# Side-chain edits in a minibinder against larval cuticle protein III/IV

The starting design was an 87-residue minibinder that laid two helices across the strands of larval cuticle protein III/IV from Drosophila miranda.

Target sequence: NENAEVKELVNEVNPDGFKTVVSLSDGSASQASGDVHGNIDGVFEWVSPEGVHVRVAYKADENGYQPSSDLLPVAPPIPEAILKSLAWIEAHPSKE

Starting design: GLSDEEFAEAFIEASFELADFVEEEAKKEGLSRFHAAKVLALALKLLFILMKMGVSPEEALRKAKEEAREMIERLAREAREAREENN

Structure prediction before any mutation:
Amino acid sequence: NENAEVKELVNEVNPDGFKTVVSLSDGSASQASGDVHGNIDGVFEWVSPEGVHVRVAYKADENGYQPSSDLLPVAPPIPEAILKSLAWIEAHPSKE
Amino acid sequence: GLSDEEFAEAFIEASFELADFVEEEAKKEGLSRFHAAKVLALALKLLFILMKMGVSPEEALRKAKEEAREMIERLAREAREAREENN
């Protein structure tokens, strides 16, 4: 069917960081970069069947993985109970 | 397959689980934050690629977790070997 294929794939790793890039045959693409401290900025992009450009951005840092998208009116739909559980687990690690 | 909204929601949901998995596994193996970040970025990229290739979100997530675990184990083994050679 309408399966995408990889057109370009780049991975660069050096002492001060990394960068990864991919582009697919259907126009989908992604890139991400990170530093030696473990901070990441990244993005995934594609074009919908209706021709709308869709973008999902994310960050990762000491506060965790934080995705966002213009298609989502607010933060991703994570149930409040799950958010509370994640915060509780972080405050009460199972291993000491 | 999926509409752009359904794809974005499925991808984001799977990406949260993948990020948790990578964080937990990297901590268990004592990986540096730099290596853990690299594994996460590469695993997320694989998840994206697989889903765009038509793999179901559940199967794509399983594959991405498997690859992330292998990367973590390899990096952890290399770090132990480097310590042994230095002392």
């Amino acid at each position: 069917n309408e399966n995408a294929e990889v057109k370009e794939l780049v991975n660069e790793v050096n002492p001060d960081g990394f960068k990864t890039v991919v582009s697919l045959s259907d126009g989908s693409a992604s890139q991400a970069s990170g530093d030696v401290h473990g901070n990441i900025d990244g993005v995934f992009e594609w074009v919908s069947p209706e021709g709308v450009h869709v973008r999902v951005a994310y960050k990762a840092d000491e506060n965790g993985y934080q995705p966002s998208s213009d298609l989502l009116p607010v933060a991703p739909p994570i149930p409040e109970a799950i958010l509370k559980s994640l915060a509780w687990i972080e405050a009460h690690p199972s291993k000491e | 397959g999926l509409s752009d909204e359904e794809f974005a929601e499925a991808f984001i949901e799977a990406s949260f689980e993948l990020a948790d998995f990578v964080e937990e596994e990297a901590k268990k193996e004592g990986l540096s934050r730099f290596h853990a970040a690299k594994v996460l970025a590469l695993a997320l990229k694989l998840l994206f690629i697989l889903m765009k290739m038509g793999v179901s979100p559940e199967e794509a997530l399983r594959k991405a977790k498997e690859e992330a675990r292998e990367m973590i184990e390899r990096l952890a083994r290399e770090a132990r070997e480097a310590r042994e050679e230095n002392n």

Binder helix 1 rested against target Phe44, Trp46, Tyr65 and Pro67. Helix 2 ran from target Phe18 and Val36, past Thr20 and Val22, to Leu24 and Trp46. Each trial edited the baseline, meaning the best design up to that point. All structures and outcomes here were computed, and none was tested experimentally.

## Trial 1: D4S/F34R

D4S/F34R was predicted to leave binding about the same and was not kept. In helix 1, Ser4 removed a negative charge near target Glu50 and hydrogen-bonded to that residue through its backbone. In helix 2, Arg34 traded aromatic packing against target Phe18 for hydrogen bonds to the backbone of target Asn14 and Pro15. Gains and losses may have balanced.

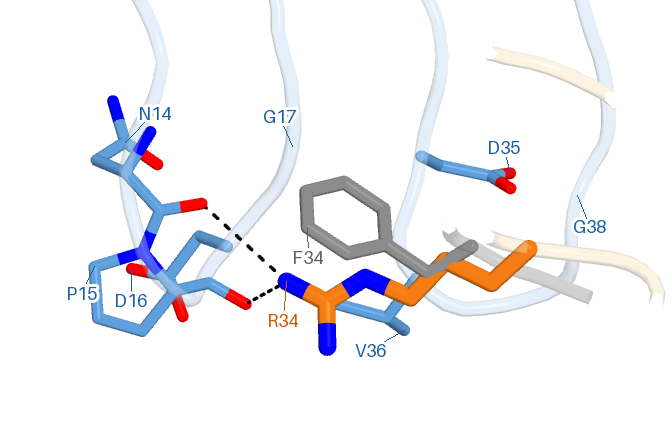
F34R is shown near target Asn14, Pro15 and Val36, with the old side chain gray, the new one orange and target residues blue. The close-ups each come from a single predicted structure, whose polar contacts are dashed; the discussion ignores those that don't recur across predictions.

## Trial 2: R33Y

Predicted binding hardly moved with R33Y, so the baseline stood. Arg33, in helix 2, had hydrogen-bonded to the backbone of target His37. The tyrosine instead bonded to the backbone of target Ala91 and lay against His92 and Pro93, apparently an even exchange.

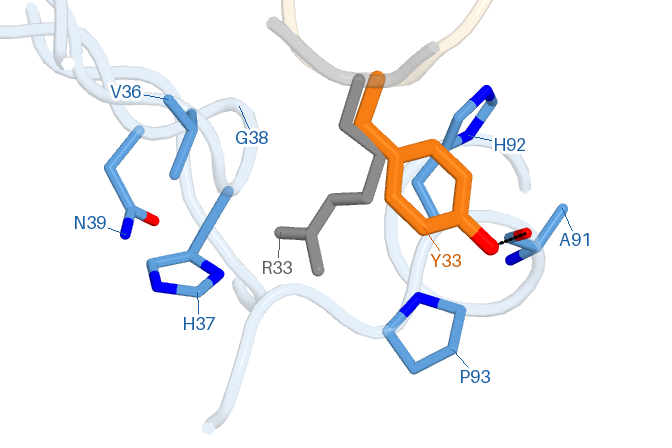
R33Y is shown with target His37, Ala91, His92 and Pro93.

## Trial 3: I49M

I49M probably diminished predicted binding and was dropped. Both side chains touched target Val22 from helix 2, while the backbone hydrogen bond between binder Lys52 and target Ala4 disappeared. Flexible methionine may fit here less well than branched isoleucine, but the contacts gave no clear explanation.

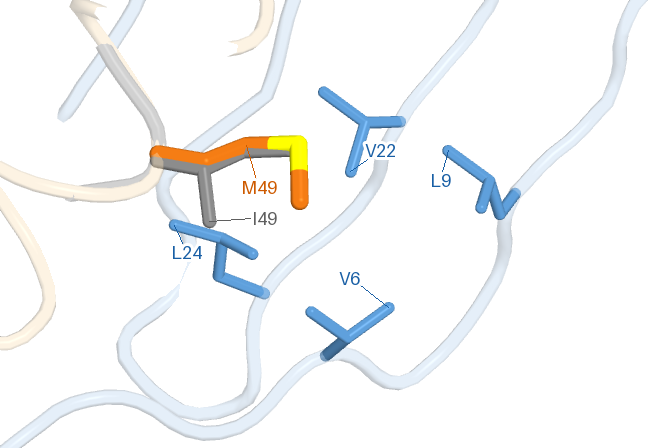
I49M appears beside target Val6, Leu9, Val22 and Leu24.

## Trial 4: E9W/A37L/K52Y

The combination E9W/A37L/K52Y was predicted to diminish binding and was set aside. Trp9 reached from helix 1 to target Leu72, Ser85 and Trp88. In helix 2, Tyr52 added a hydrogen bond to target Asp26, and Leu37 lost alanine's contact with target Phe18. Leucine may have been too bulky there, although no edit was isolated.

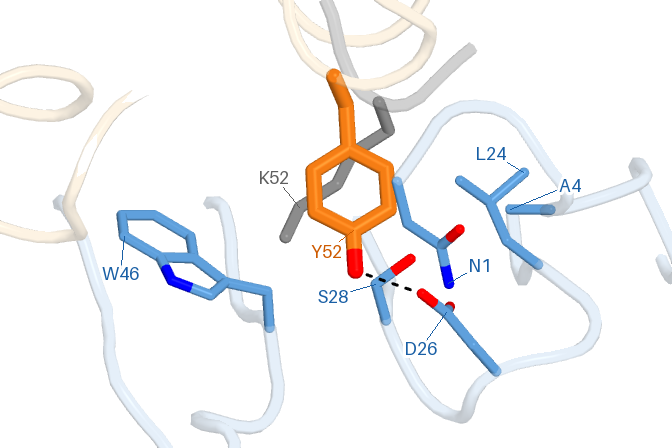
K52Y is drawn among target Leu24, Asp26, Ser28 and Trp46.

## Trial 5: G54H

G54H made no appreciable difference to predicted binding, and glycine stayed. In the loop after helix 2, histidine rested against target Asn3, which glycine had only grazed. Contact with this possibly mobile end of the target seemed to be worth little.

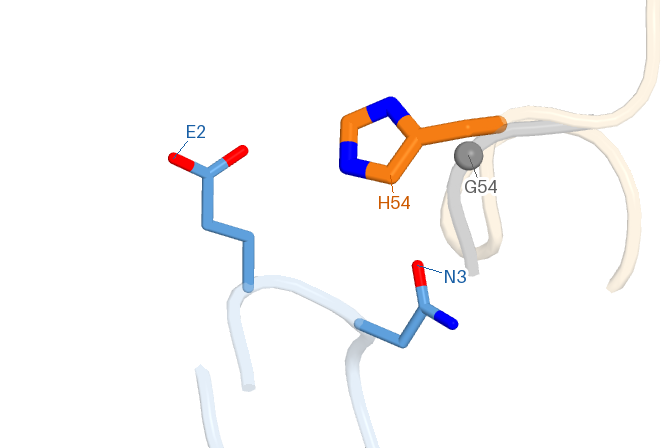
G54H is shown next to target Glu2 and Asn3.

## Trial 6: S15M/L44I/K45I

S15M/L44I/K45I was predicted to diminish binding, leaving the baseline in place. Met15 in helix 1 lost serine's hydrogen bond to target Tyr65, and Ile44 in helix 2 lost contact with the same ring. Ile45 could not reproduce lysine's hydrogen bonds to target Asn11 and Thr20. Replacing paired polar groups with hydrocarbon was a plausible cost.

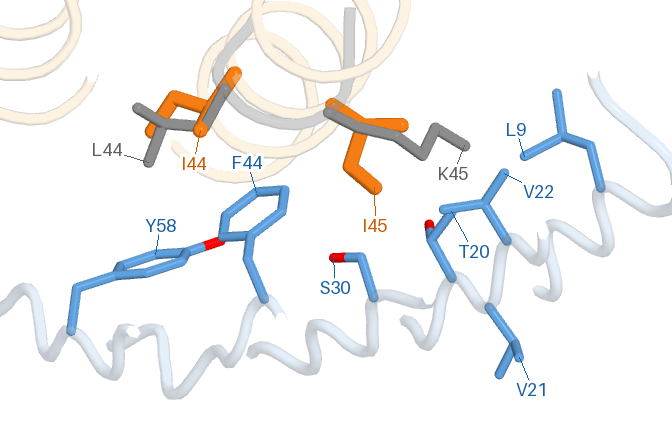
K45I and L44I appear with target Thr20, Val22, Phe44 and Tyr58.

## Trial 7: D4S/E9R

D4S/E9R was predicted to boost binding and became the baseline. Ser4 hydrogen-bonded to target Trp46 and removed the like charge near target Glu50. Arg9 had no stable partner, whereas Glu9 had brushed target Leu72. Both edits made helix 1 less negative, which may suit this acidic target. However, D4S had brought no gain alongside F34R, so it could not take the credit alone.

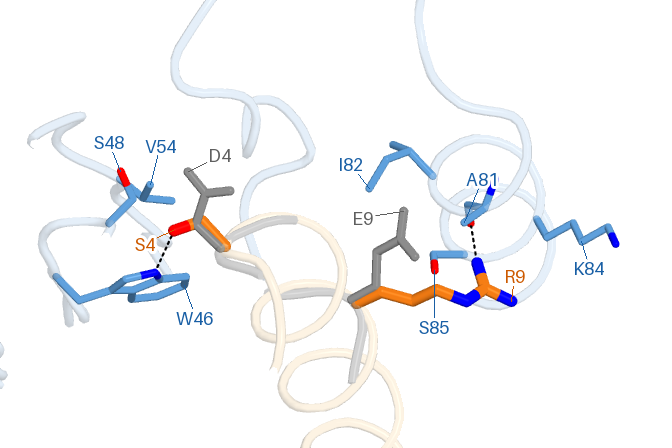
D4S and E9R are shown with target Trp46, Ser48 and Ser85, the old binder overlaid on the new pose.

## Trial 8: L40W/A41M

Predicted binding diminished sharply with L40W/A41M, which was discarded. In helix 2, Leu40 had lain against target Ile40, but tryptophan met target Tyr65 instead. Met41 extended beyond target Phe18 to Thr20 and Ala32. Binder Arg33 and Phe34 also lost contacts, suggesting that the added bulk disturbed the seating of the helix.

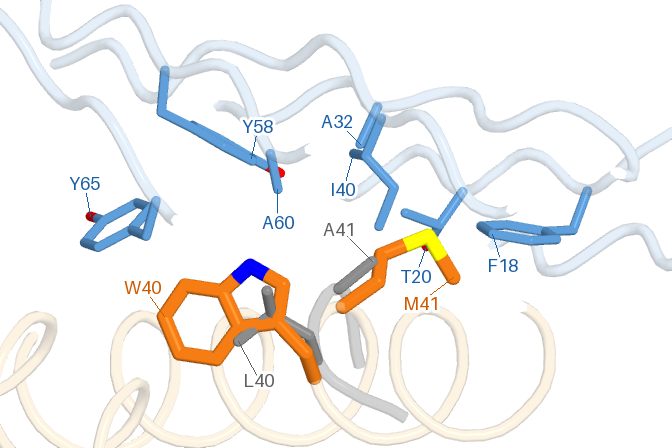
A41M and L40W are drawn with target Phe18, Thr20, Ile40 and Tyr65.

## Trial 9: K52R

The single edit K52R was predicted to boost binding and was carried forward. Near the end of helix 2, arginine preserved lysine's contacts with target Leu24, Ser28 and Trp46, adding a salt bridge to Asp26 and a hydrogen bond to Ser28. Its broad guanidinium group likely engaged both polar partners without sacrificing packing.

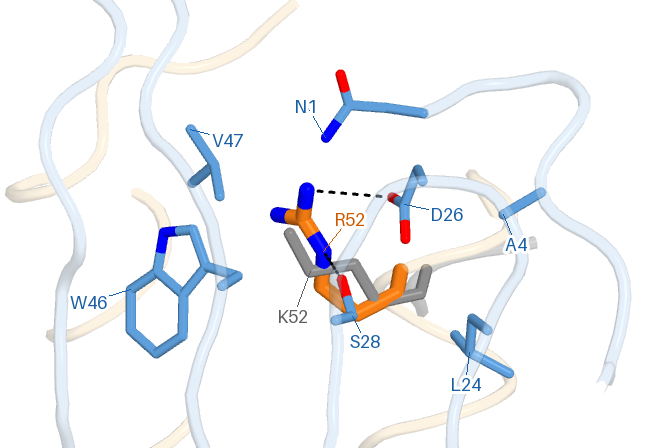
K52R appears among target Leu24, Asp26, Ser28 and Trp46.

## Trial 10: S4D/F34R/M53R

With S4D/F34R/M53R, predicted binding stayed level and the baseline was retained. Asp4 kept the hydrogen bond to target Trp46 but again sat near Glu50. Arg34 exchanged ring packing for bonds to the target backbone at Asn14 and Pro15, while Arg53 bonded to target Glu2 and Ala4, which methionine had scarcely reached. Any repulsion at binder position 4 was apparently small or offset.

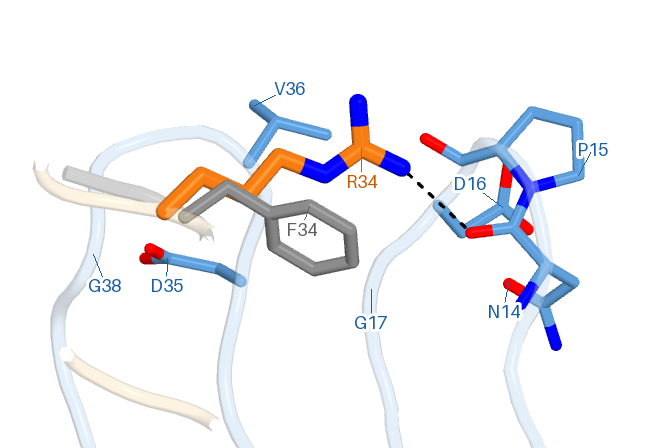
F34R is shown by target Asn14, Pro15 and Val36, the old binder overlaid on the new pose.

## Trial 11: L2V/F7K/F34Y

L2V/F7K/F34Y was predicted to have little effect on binding and was not adopted. Binder loop position 2 remained without a lasting contact. Lys7 largely gave up phenylalanine's packing against target Trp46, and Tyr34 still covered target Phe18, Asp35 and Val36. These binder positions appeared tolerant, at least in combination.

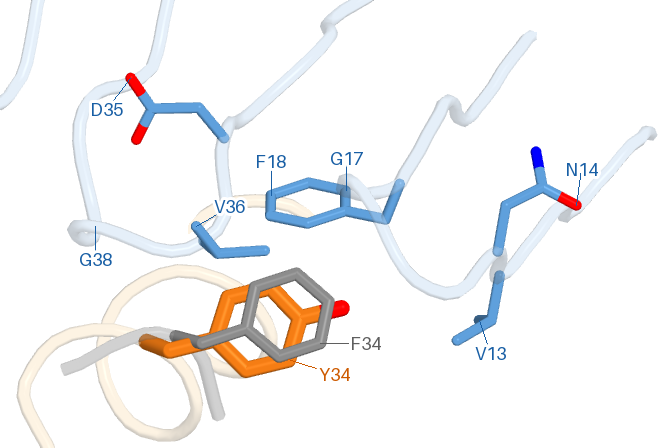
F34Y is drawn beside target Phe18, Asp35 and Val36.

## Trial 12: K45H/F48M

K45H/F48M was predicted to diminish binding greatly and was rejected. His45 kept a hydrogen bond to target Thr20 and added one to Ser30, but no longer reached Leu9 or Asn11. One helical turn along, Met48 retained target Phe44 but lost Ser28, Ala29, Ser30 and Trp46. Losing lysine's reach, phenylalanine's flat face or both could explain the drop.

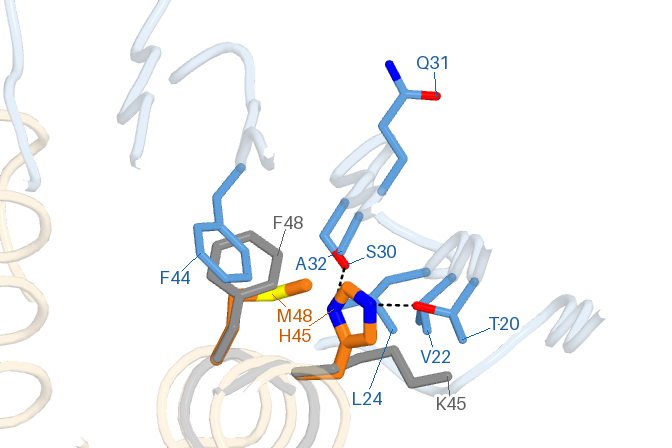
K45H and F48M appear with target Thr20, Val22, Ser30 and Phe44.

## Trial 13: F34R/K38N/N87Q

Together, F34R/K38N/N87Q were predicted to boost binding, and all entered the baseline. Arg34 left target Phe18 and hydrogen-bonded to the Asn14 backbone. Asn38 touched target Phe18 as lysine had, and terminal Gln87 stayed unengaged. Binder Leu42 now met target Asn11, which lost its bond to binder Lys45. Earlier combinations containing F34R had been neutral, so removing the lysine beside the target's aromatic ring may have helped, but the contacts did not settle this.

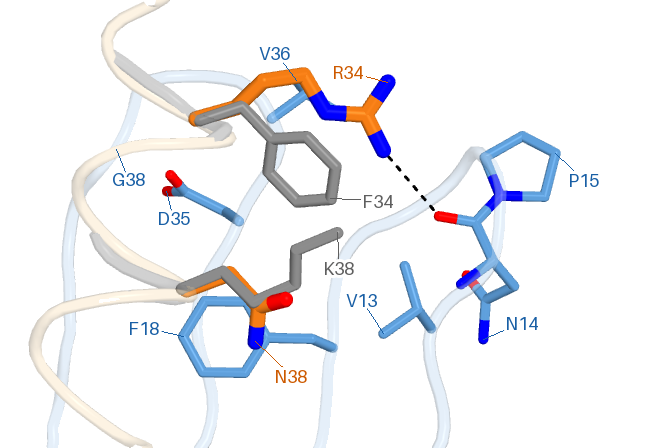
F34R and K38N are shown with target Asn14, Phe18 and Val36.

## Trial 14: F16I/L42N/M53Q

F16I/L42N/M53Q diminished predicted binding and was not kept. Ile16 still met target Tyr65 and Pro67 from helix 1, though without an aromatic face. Asn42 only skimmed target Asn11, and Gln53 replaced packing against target Ala4 and Glu5 with a bond to the Ala4 backbone. Binder Lys45 also lost its hydrogen bond to target Thr20. Any of these changes could have contributed.

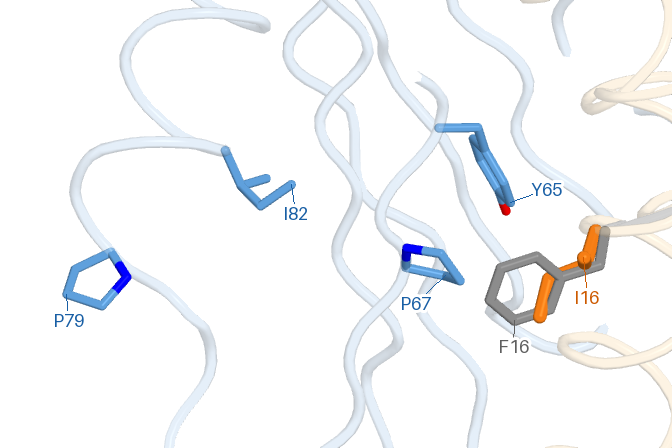
F16I is drawn near target Tyr65, Pro67, Pro79 and Ile82.

## Trial 15: R52Q

R52Q was predicted to diminish binding slightly, so arginine remained. Glutamine kept the contacts with target Leu24, Ser28 and Trp46, including the Ser28 hydrogen bond, but lacked the salt bridge to Asp26. This suggested a modest benefit from the charge pair.

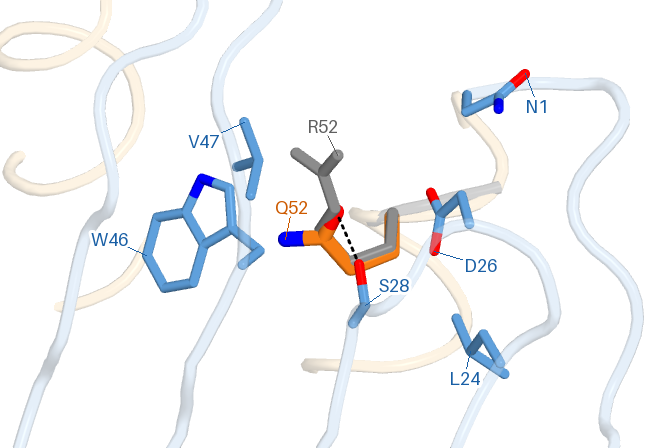
R52Q appears with target Leu24, Asp26, Ser28 and Trp46.

## Trial 16: E5F/F48N/M53G

Binding was predicted to diminish steeply with E5F/F48N/M53G, and the baseline held. The pose shifted, and Phe5 in helix 1 gained contact with target Leu71, Leu72 and Pro73. Asn48 retained only target Phe44 from the patch phenylalanine had covered, while Gly53 lost target Ala4 and Glu5. As in trial 12, a large loss accompanied removal of the Phe48 ring, implicating it without isolating it.

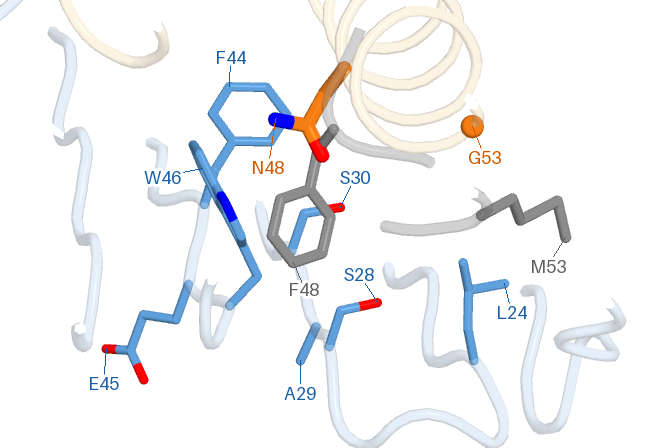
F48N and M53G are shown with target Ser28, Ser30, Phe44 and Trp46.

## Trial 17: L42N

On its own, L42N left predicted binding essentially unchanged and was not carried forward. Leucine's contact with target Asn11 gave way to a hydrogen bond with Thr20, a reasonable exchange on a polar patch. The loss in trial 14 therefore more likely involved F16I or M53Q.

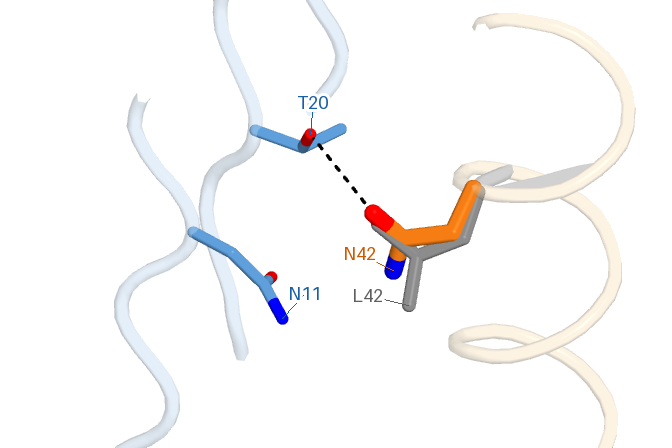
L42N is drawn with target Asn11 and Thr20.

## Trial 18: F16I/N38K/L44M

F16I/N38K/L44M was predicted to diminish binding severely and was discarded. Ile16 again touched target Tyr65 and Pro67, and Lys38 returned a charge to the vicinity of target Phe18. Met44 kept target Phe44 and Tyr65 but lost Tyr58. A poorer fit against these aromatic residues was plausible, though the modest contact changes did not explain the size of the loss.

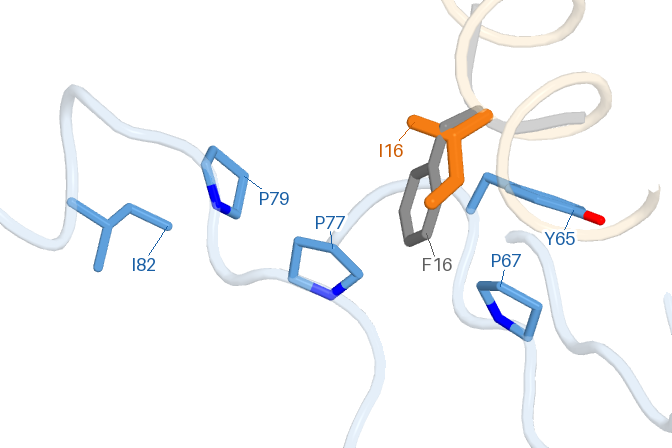
F16I appears beside target Tyr65, Pro67 and Pro77.

## Trial 19: L42N/K45Q

The pair L42N/K45Q was predicted to diminish binding and was dropped. Asn42 made only glancing contact with target Asn11 and Thr20. Gln45 kept target Val22 but lost Leu9 and the hydrogen bonds to Thr20 and the Val10 backbone. Because L42N alone had been neutral, K45Q was the likely cause, perhaps because glutamine lacks lysine's length and charged tip.

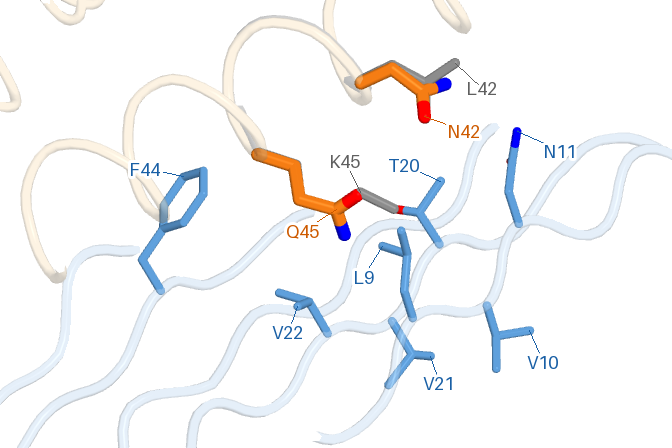
K45Q and L42N are shown with target Leu9, Val10, Asn11, Thr20 and Val22.

## The final design: D4S/E9R/F34R/K38N/K52R/N87Q

The best design was the baseline from trial 13, which included the edits of trials 7 and 9. It was predicted to bind far better than the starting design, and its interface was modelled with confidence.

Final design: GLSSEEFARAFIEASFELADFVEEEAKKEGLSRRHAANVLALALKLLFILMRMGVSPEEALRKAKEEAREMIERLAREAREAREENQ

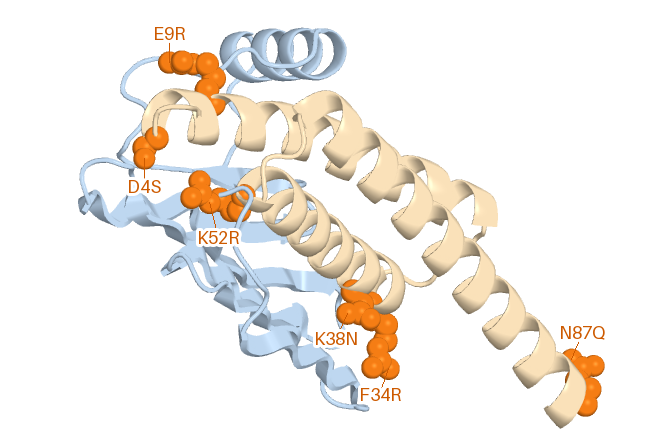
The final complex is shown with the target pale blue, the binder pale orange and side chains that differ from the start as orange spheres.

## What this target wants from a binder

The predictions favored a hydrophobic face flanked by long, basic side chains. On binder helix 2, this meant an aromatic Phe48 over target Ser28 to Ser30, Phe44 and Trp46, and Leu44 against target Phe44, Tyr58 and Tyr65. Lys45 reached the target strands at Val10 and Thr20, and Arg52, the only gain traced to a single edit, paired with target Asp26. On helix 1, the preferred designs kept a hydrogen-bonding Ser15 and an aromatic Phe16 at target Tyr65. They also carried the less acidic Ser4/Arg9 pair and, on helix 2, Arg34 with a neutral Asn38, although these were supported only in combination.

The predictions disfavored combinations that added bulk at binder Ala37, Leu40 and Ala41, removed the ring of Phe16 or Phe48, or replaced Leu44 or Lys45. Isoleucine was probably preferable to methionine at position 49. New contacts with the target's terminal stretches brought no evident benefit by themselves, so the predictions favored preserving the fit across its strands and adding polar partners where that packing stayed intact.